Side-chain changes in a minibinder against an ImmA/IrrE family metallo-endopeptidase

The target is an ImmA/IrrE family metallo-endopeptidase from Candidatus Scalindua sp.

Target sequence: MKIKKFTIPMYDYRVTFVEIEKKDKSKDVKKVCPIINGTDFTKSICSRVKEKLEDGGEFIYNHRKKECLILLYLQSSKKRRLETLGHELRHCVDRILKHSCVSDIESAALLSGYLTMKLFKST

Starting binder sequence: MKLKNIYQAKGENLVAVIIELEDGEVYVKQIFAKNGKVVDLKEPIVMEGSVEKVVEEVKKIAKEKYGIPESEIKEAKPVNFDLDD

A model of the two together, with the target as the first chain:
């Protein structure tokens, strides 16, 4: 399981990124639940993780705490991973900008690029 | 997969976010169009080769789907993030 945490400086939003890997066991997937600081989100995620273990992802946010989760399930291919990550990243951009009352396309592209850099940066 | 560079191909009415990976693949999934519509490509453009080849594909999509002239979209420019981690 890959876990990355960072704060988006311009919006003061905390992002937790979690990626399920091929080596992860069912007990390791349950470790996602403590990472989220919202009780309602924790219960919802644990239910979905049990039911949906391949392809796709989740984006969950709490605007009151300025926190969000980007979760990727085990992806069947590189192309599926790129599709899923881009999809969830778009949700993240859209929700943060909506909460901040920002609507211009250049701000959206910059935040998208920043998130891409943080999520694809080599270790 | 590891990131090499991020580029933007910009026009007056469109910005495409272009991701170059260290393995030589170039990827676009995020295109932002004026008038408040965010374009999320159902399938990403994934090409081996250069950023310029991907920009030509972005121009084609912009013309066909959004009526944006190909001449409006400039060559891709690197995006630098001055980030304090």
């Amino acid at each position: 399981m890959k876990i990355k945490k960072f704060t988006i400086p311009m919006y003061d939003y905390r992002v937790t990124f979690v990626e399920i890997e091929k080596k992860d066991k069912s007990k390791d997937v349950k470790k996602v639940c403590p990472i989220i600081n919202g009780t309602d989100f924790t219960k919802s995620i644990c239910s979905r993780v049990k039911e949906k273990l391949e392809d796709g992802g989740e984006f969950i946010y709490n605007h009151r705490k300025k926190e969000c989760l980007i979760l990727l399930y085990l992806q069947s291919s590189k192309k599926r991973r790129l599709e899923t990550l881009g999809h969830e990243l778009r949700h993240c951009v859209d929700r943060i900008l909506k909460h901040s009352c920002v609507s211009d396309i250049e701000s959206a592209a910059l935040l998208s690029g920043y998130l891409t850099m943080k999520l694809f940066k080599s270790t | 997969m590891k990131l090499k560079n991020i580029y933007q191909a910009k026009g007056e009415n469109l910005v495409a976010v272009i991701i170059e990976l260290e393995d030589g693949e170039v990827y676009v999934k995020q295109i932002f169009a004026k008038n408040g519509k965010v374009v999320d490509l159902k399938e990403p453009i994934v090409m081996e080769g250069s950023v310029e080849k991907v920009v030509e594909e972005v121009k084609k999509i912009a013309k066909e789907k959004y009526g944006i002239p190909e001449s409006e979209i400039k060559e891709a420019k690197p995006v630098n993030f001055d980030l304090d981690d």

All structures and shifts in binding described here come from computation, not experiment.

The first variant changes I to Y at binder position 19, a strand residue resting on target T116. It comes out behind the starting design in the prediction. No reliable binding pose emerges, perhaps because the ring is too bulky for this spot.

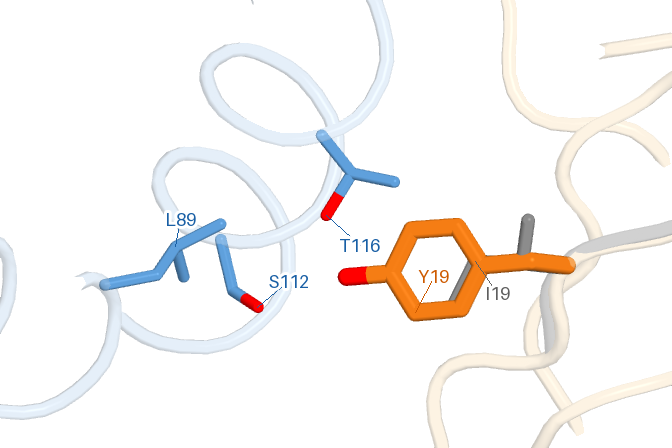
I to Y at position 19, overlaid on the earlier pose near L89, S112 and T116, with the old side chain gray, the new one orange and target residues blue. Only one of the repeated predictions is pictured each time, with dashes for its possible hydrogen bonds; only those that persist from model to model count as bonds in the text.

The next variant combines L to F at position 3, L to I at 14, F to S at 32 and V to I at 46. Binder L3 lies against target M117 and F120, and F32 covers I105, A108, A109 and S112; L14 grazes I105, and V46 grazes L82. The set comes out behind in the prediction. Its placement is uncertain, and no single change can be blamed.

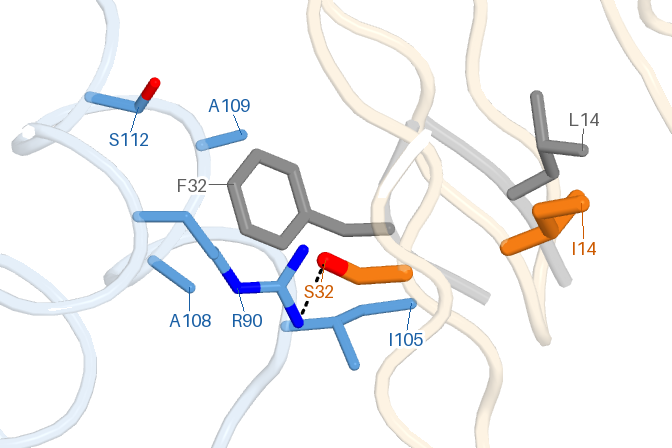
F to S at 32 and L to I at 14, with target R90, I105, A108, A109 and S112.

Changing only F to Y at position 32 adds a hydroxyl to the ring covering that largely nonpolar patch. In the prediction, the variant comes out behind. It has no dependable pose; the hydroxyl may be costly to bury.

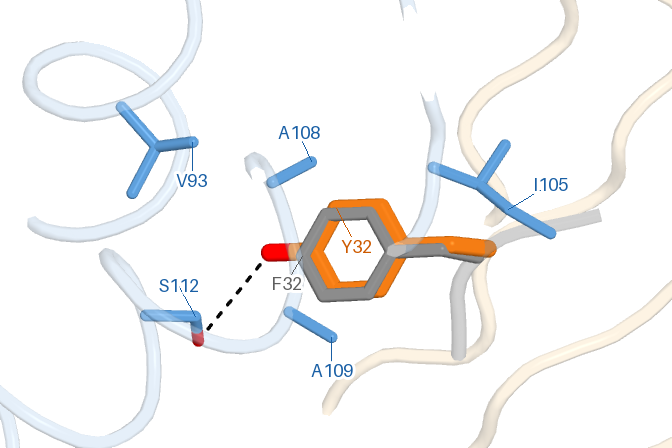
F to Y at 32, with target V93, I105, A108, A109 and S112.

F to L at position 32 offers the same patch a smaller, still hydrophobic side chain. This variant comes out behind in the prediction, with its docking unresolved. Hydrophobicity alone seems insufficient here.

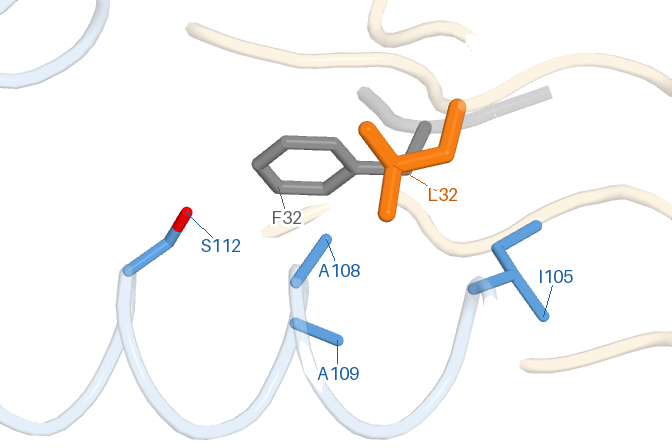
F to L at 32, with target I105, A108, A109 and S112.

Another variant changes M to F at position 1, I to Y at 6, I to E at 19 and D to E at 40. Binder M1 touches target K78, R81, L82 and F120, I6 touches G113, T116 and M117, and I19 touches T116. D40 hydrogen-bonds to H87 and rests on R90. Together the changes come out behind in the prediction. The binder finds no settled position, and added bulk or a buried charge could be responsible.

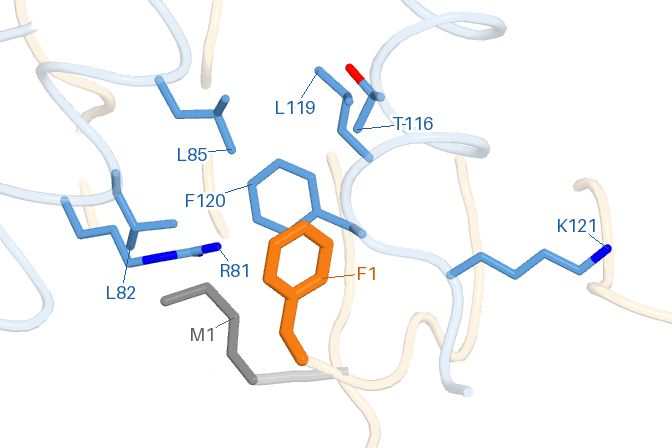
M to F at 1, overlaid on the earlier pose near target R81, L82 and F120.

F to A at position 32 removes the ring lying over target I105, A108, A109 and S112. The prediction has it coming out behind, without a trustworthy pose. Since Y, L and A all lose, the starting arrangement seems to need phenylalanine's particular shape and nonpolar surface.

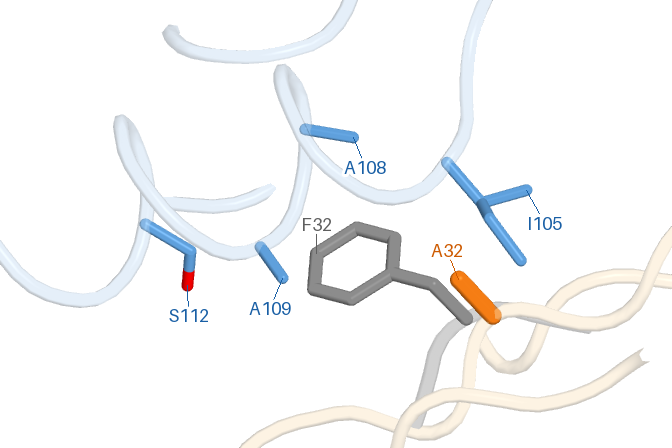
F to A at 32, with target I105, A108, A109 and S112.

V to T at position 79 alters a binder loop residue that only brushes target L110. It comes out behind in the prediction. The pose becomes uncertain, which so slight a contact does not explain.

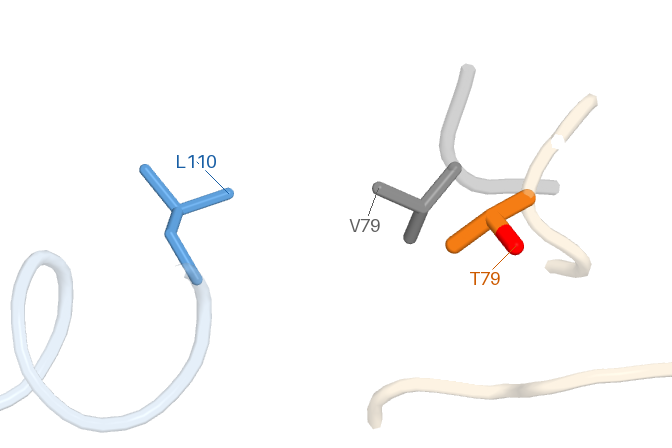
V to T at 79, with target L110.

V to I at position 15 enlarges a strand residue that sits on target I105 and A109. This variant comes out ahead in the prediction and becomes the running best. I15 keeps those contacts and also reaches E106. The extra carbon probably fills spare room while preserving the branched shape that suits a strand.

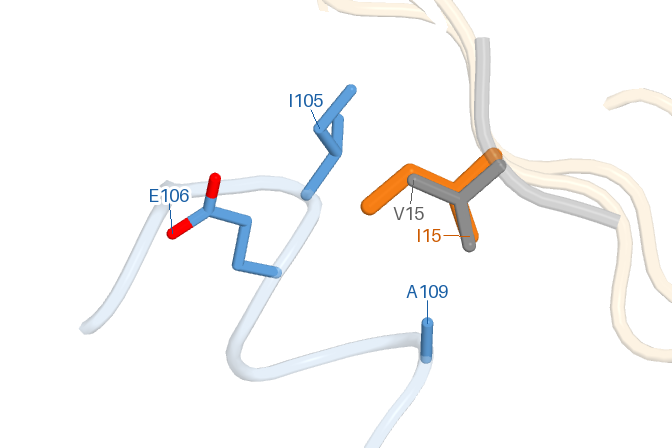
V to I at 15, with target I105, E106 and A109.

Next door, L to R at position 14 replaces a side chain at the fringe of target I105. It comes out far behind in the prediction. No credible pose remains; the contacts offer little explanation, though the charge might disturb the binder's own packing.

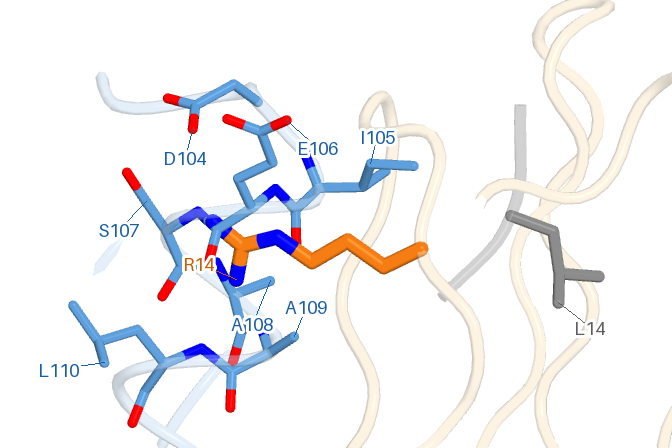
L to R at 14, overlaid on the earlier pose near target D104, I105 and E106.

K to F at position 29 replaces a strand lysine lying along target E83, G86 and H87. Coming out ahead in the prediction, it becomes the running best. The ring meets L85, G86, T116 and F120, plausibly burying helix surface that suits it better than a charged chain. Meanwhile binder I19 trades T116 for F120, V46 gains K79 and E83, and the V39 backbone loses a hydrogen bond to R90.

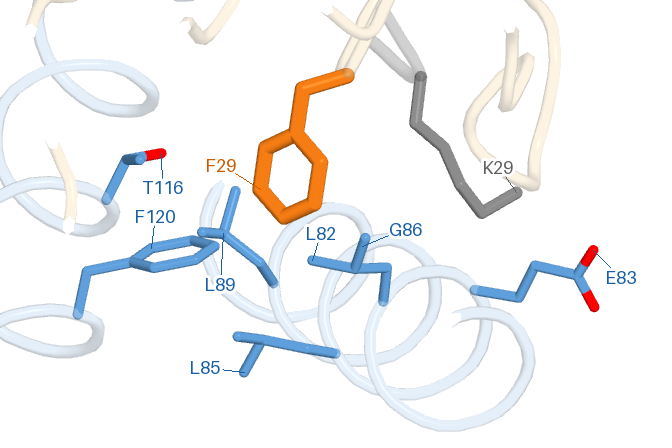
K to F at 29, with target L85, G86, T116 and F120.

I to D at position 31 alters a strand residue whose backbone hydrogen-bonds to target R90. In the prediction it comes out far behind, and the binder cannot be placed reliably. Aspartate might seem a match for arginine, but it favors strands poorly and removes a hydrophobic side chain.

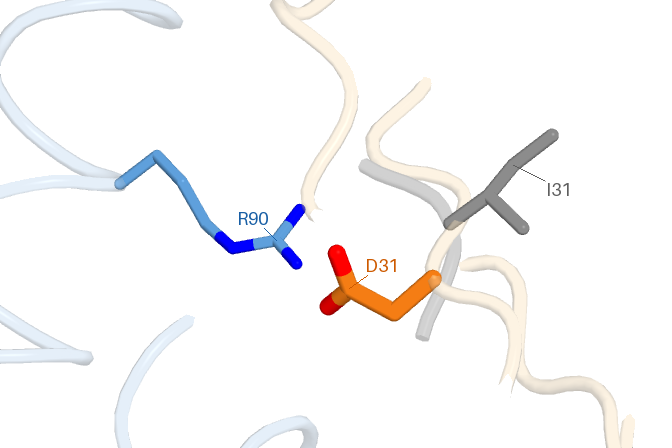
I to D at 31, overlaid on the earlier pose near target R90.

L to K at position 83 changes a binder loop residue that now has no lasting hold on the target. It comes out level in the prediction and is not kept. The lysine makes no persistent contact either, which probably explains the indifference.

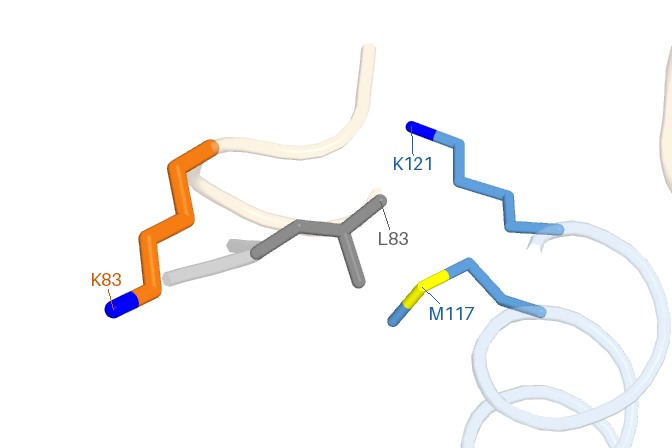
L to K at 83, with target M117 and K121.

V to E at position 46 puts an acid where the binder touches target K79 and E83. The prediction leaves it about even, and valine stays. The glutamate merely skims K79, so a nearby opposite charge does not guarantee a salt bridge.

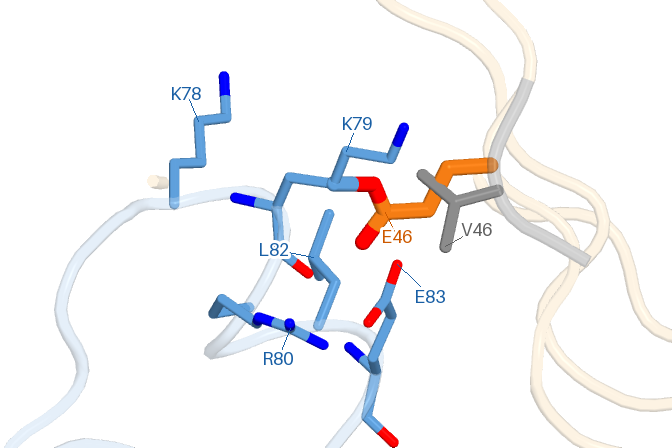
V to E at 46, with target K79, L82 and E83.

Y to L at position 27 trims a strand residue resting on target L82. It comes out ahead in the prediction and is the new running best. L27 sits on G86, binder L21 and E25 gain L82, and I19 returns from F120 to T116. Binder I6 loses T116, and D23 loses its salt bridge to K78. The smaller side chain may let its neighbors settle against the helix.

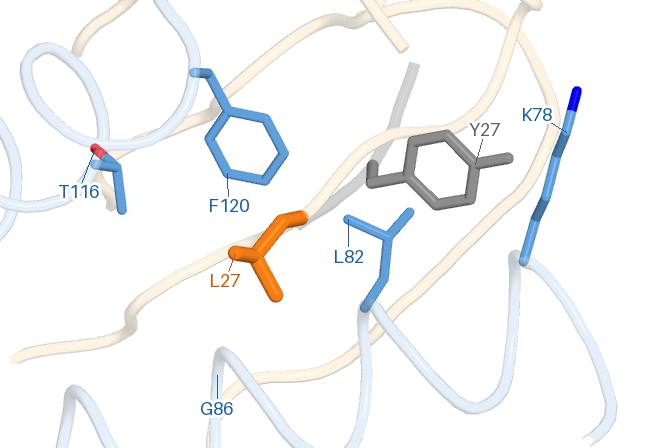
Y to L at 27, with target L82, G86, T116 and F120.

The following variant changes I to V at position 6, V to E at 38, P to N at 44 and D to K at 82. Binder I6 touches target M117, V38 touches I105 and pairs backbones with S103, and P44 lies on G86 and R90. D82 touches M117 and forms a salt bridge with K121. The combination comes out far behind in the prediction. The pose shifts: E38 pairs with R90 but sits near the like-charged D94, N44 only grazes E83, and K82 has no stable partner. V6 keeps M117, but I19 and L21 lose their packing. New salt bridges to K78 apparently cannot compensate, though the individual changes cannot be separated.

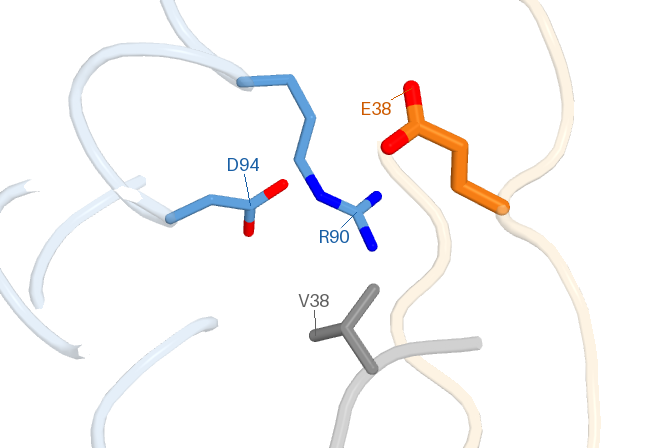
V to E at 38, with the old binder overlaid on the new pose near target R90 and D94.

Another combines K to R at position 10, I to T at 19, L to I at 41 and K to L at 42. Binder K10 forms a salt bridge with target E106, I19 rests on T116, and K42 brushes R90. L41 touches R90, V93 and D94, and its backbone hydrogen-bonds to R90. This set comes out ahead in the prediction and is carried forward whole. R10 keeps the salt bridge, T19 adds a hydrogen bond to T116, I41 retains only its backbone bond, and L42 still brushes R90. Binder L3 gains a backbone hydrogen bond with F120, and F29 reaches R90. The new hydrogen bonds may help, but no change is tested alone.

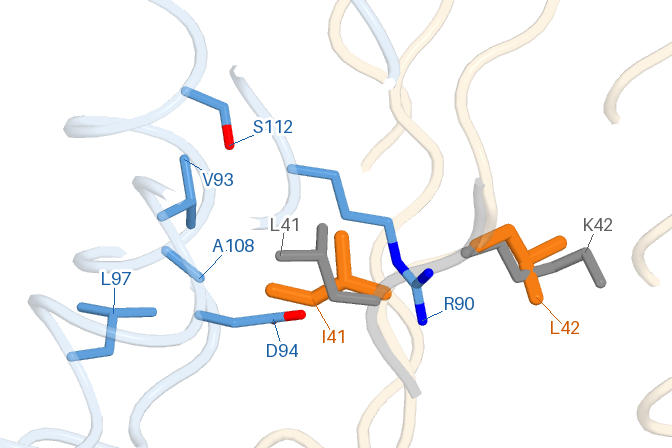
L to I at 41 and K to L at 42, with target R90, V93 and D94.

L to R at position 21 replaces a strand residue nestled against target L82 and F120. The variant comes out far behind in the prediction. R21 only skims P9, while binder M1 loses L82 and L3 loses its backbone bond to F120. A charge probably cannot sit in this hydrophobic cluster.

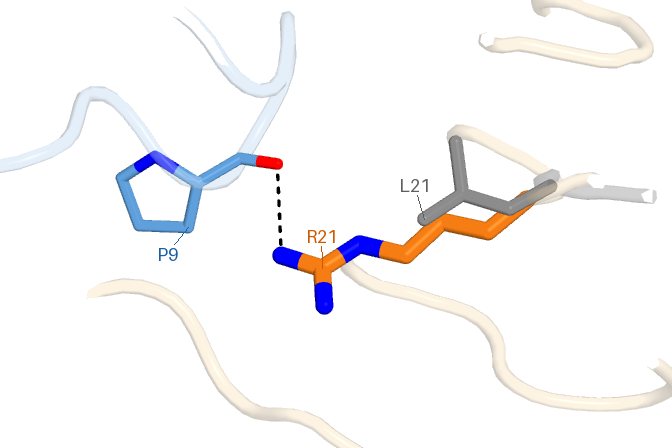
L to R at 21, with the old binder overlaid on the new pose near target P9.

I to L at position 6 reshapes a strand residue touching target M117. It comes out level in the prediction and is not adopted. L6 lightly touches G113 and T116 instead, suggesting some tolerance for shape here.

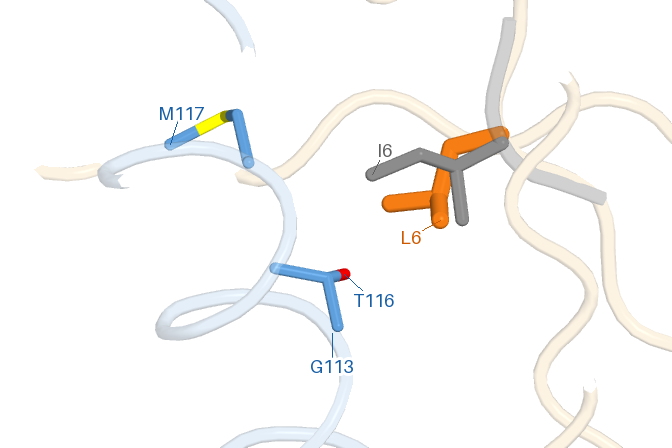
I to L at 6, with target G113, T116 and M117.

The best design overall carries R10, I15, T19, L27, F29, I41 and L42, and comes out far ahead of the start in the prediction, with a confidently modelled interface.

Final binder sequence: MKLKNIYQARGENLIAVITELEDGEVLVFQIFAKNGKVVDILEPIVMEGSVEKVVEEVKKIAKEKYGIPESEIKEAKPVNFDLDD

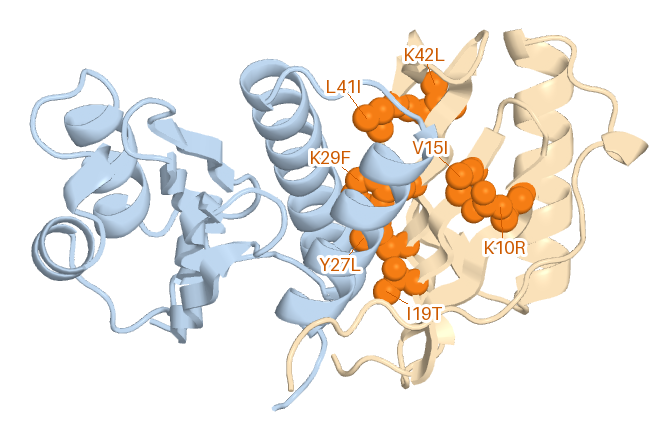
The final complex, with the target pale blue, the binder pale orange and the changed side chains as orange spheres.

Against this target, the predictions favor hydrophobic coverage of its helices. Binder M1, L3 and L21 gather around target F120, L27 lies on G86, and F29 ends up against L89, R90, S112 and T116. Branched nonpolar residues at 15, 31 and 38 cover the region around I105. F32 resists replacement in the starting design, but in the final model I31 occupies much of its patch, so that preference may depend on the pose.

The favored design also has polar partners: binder T19 for target T116, R10 for E106, E43 for H87 and R90, D82 for K121 and D84 for K118. Backbone hydrogen bonds hold target R90, S103, I105 and F120. Positions 6, 46 and 83 tolerate the single changes tried. The predictions disfavor tyrosine at 19 and, most strongly, trading the hydrophobic residues at 14, 21 or 31 for charged ones.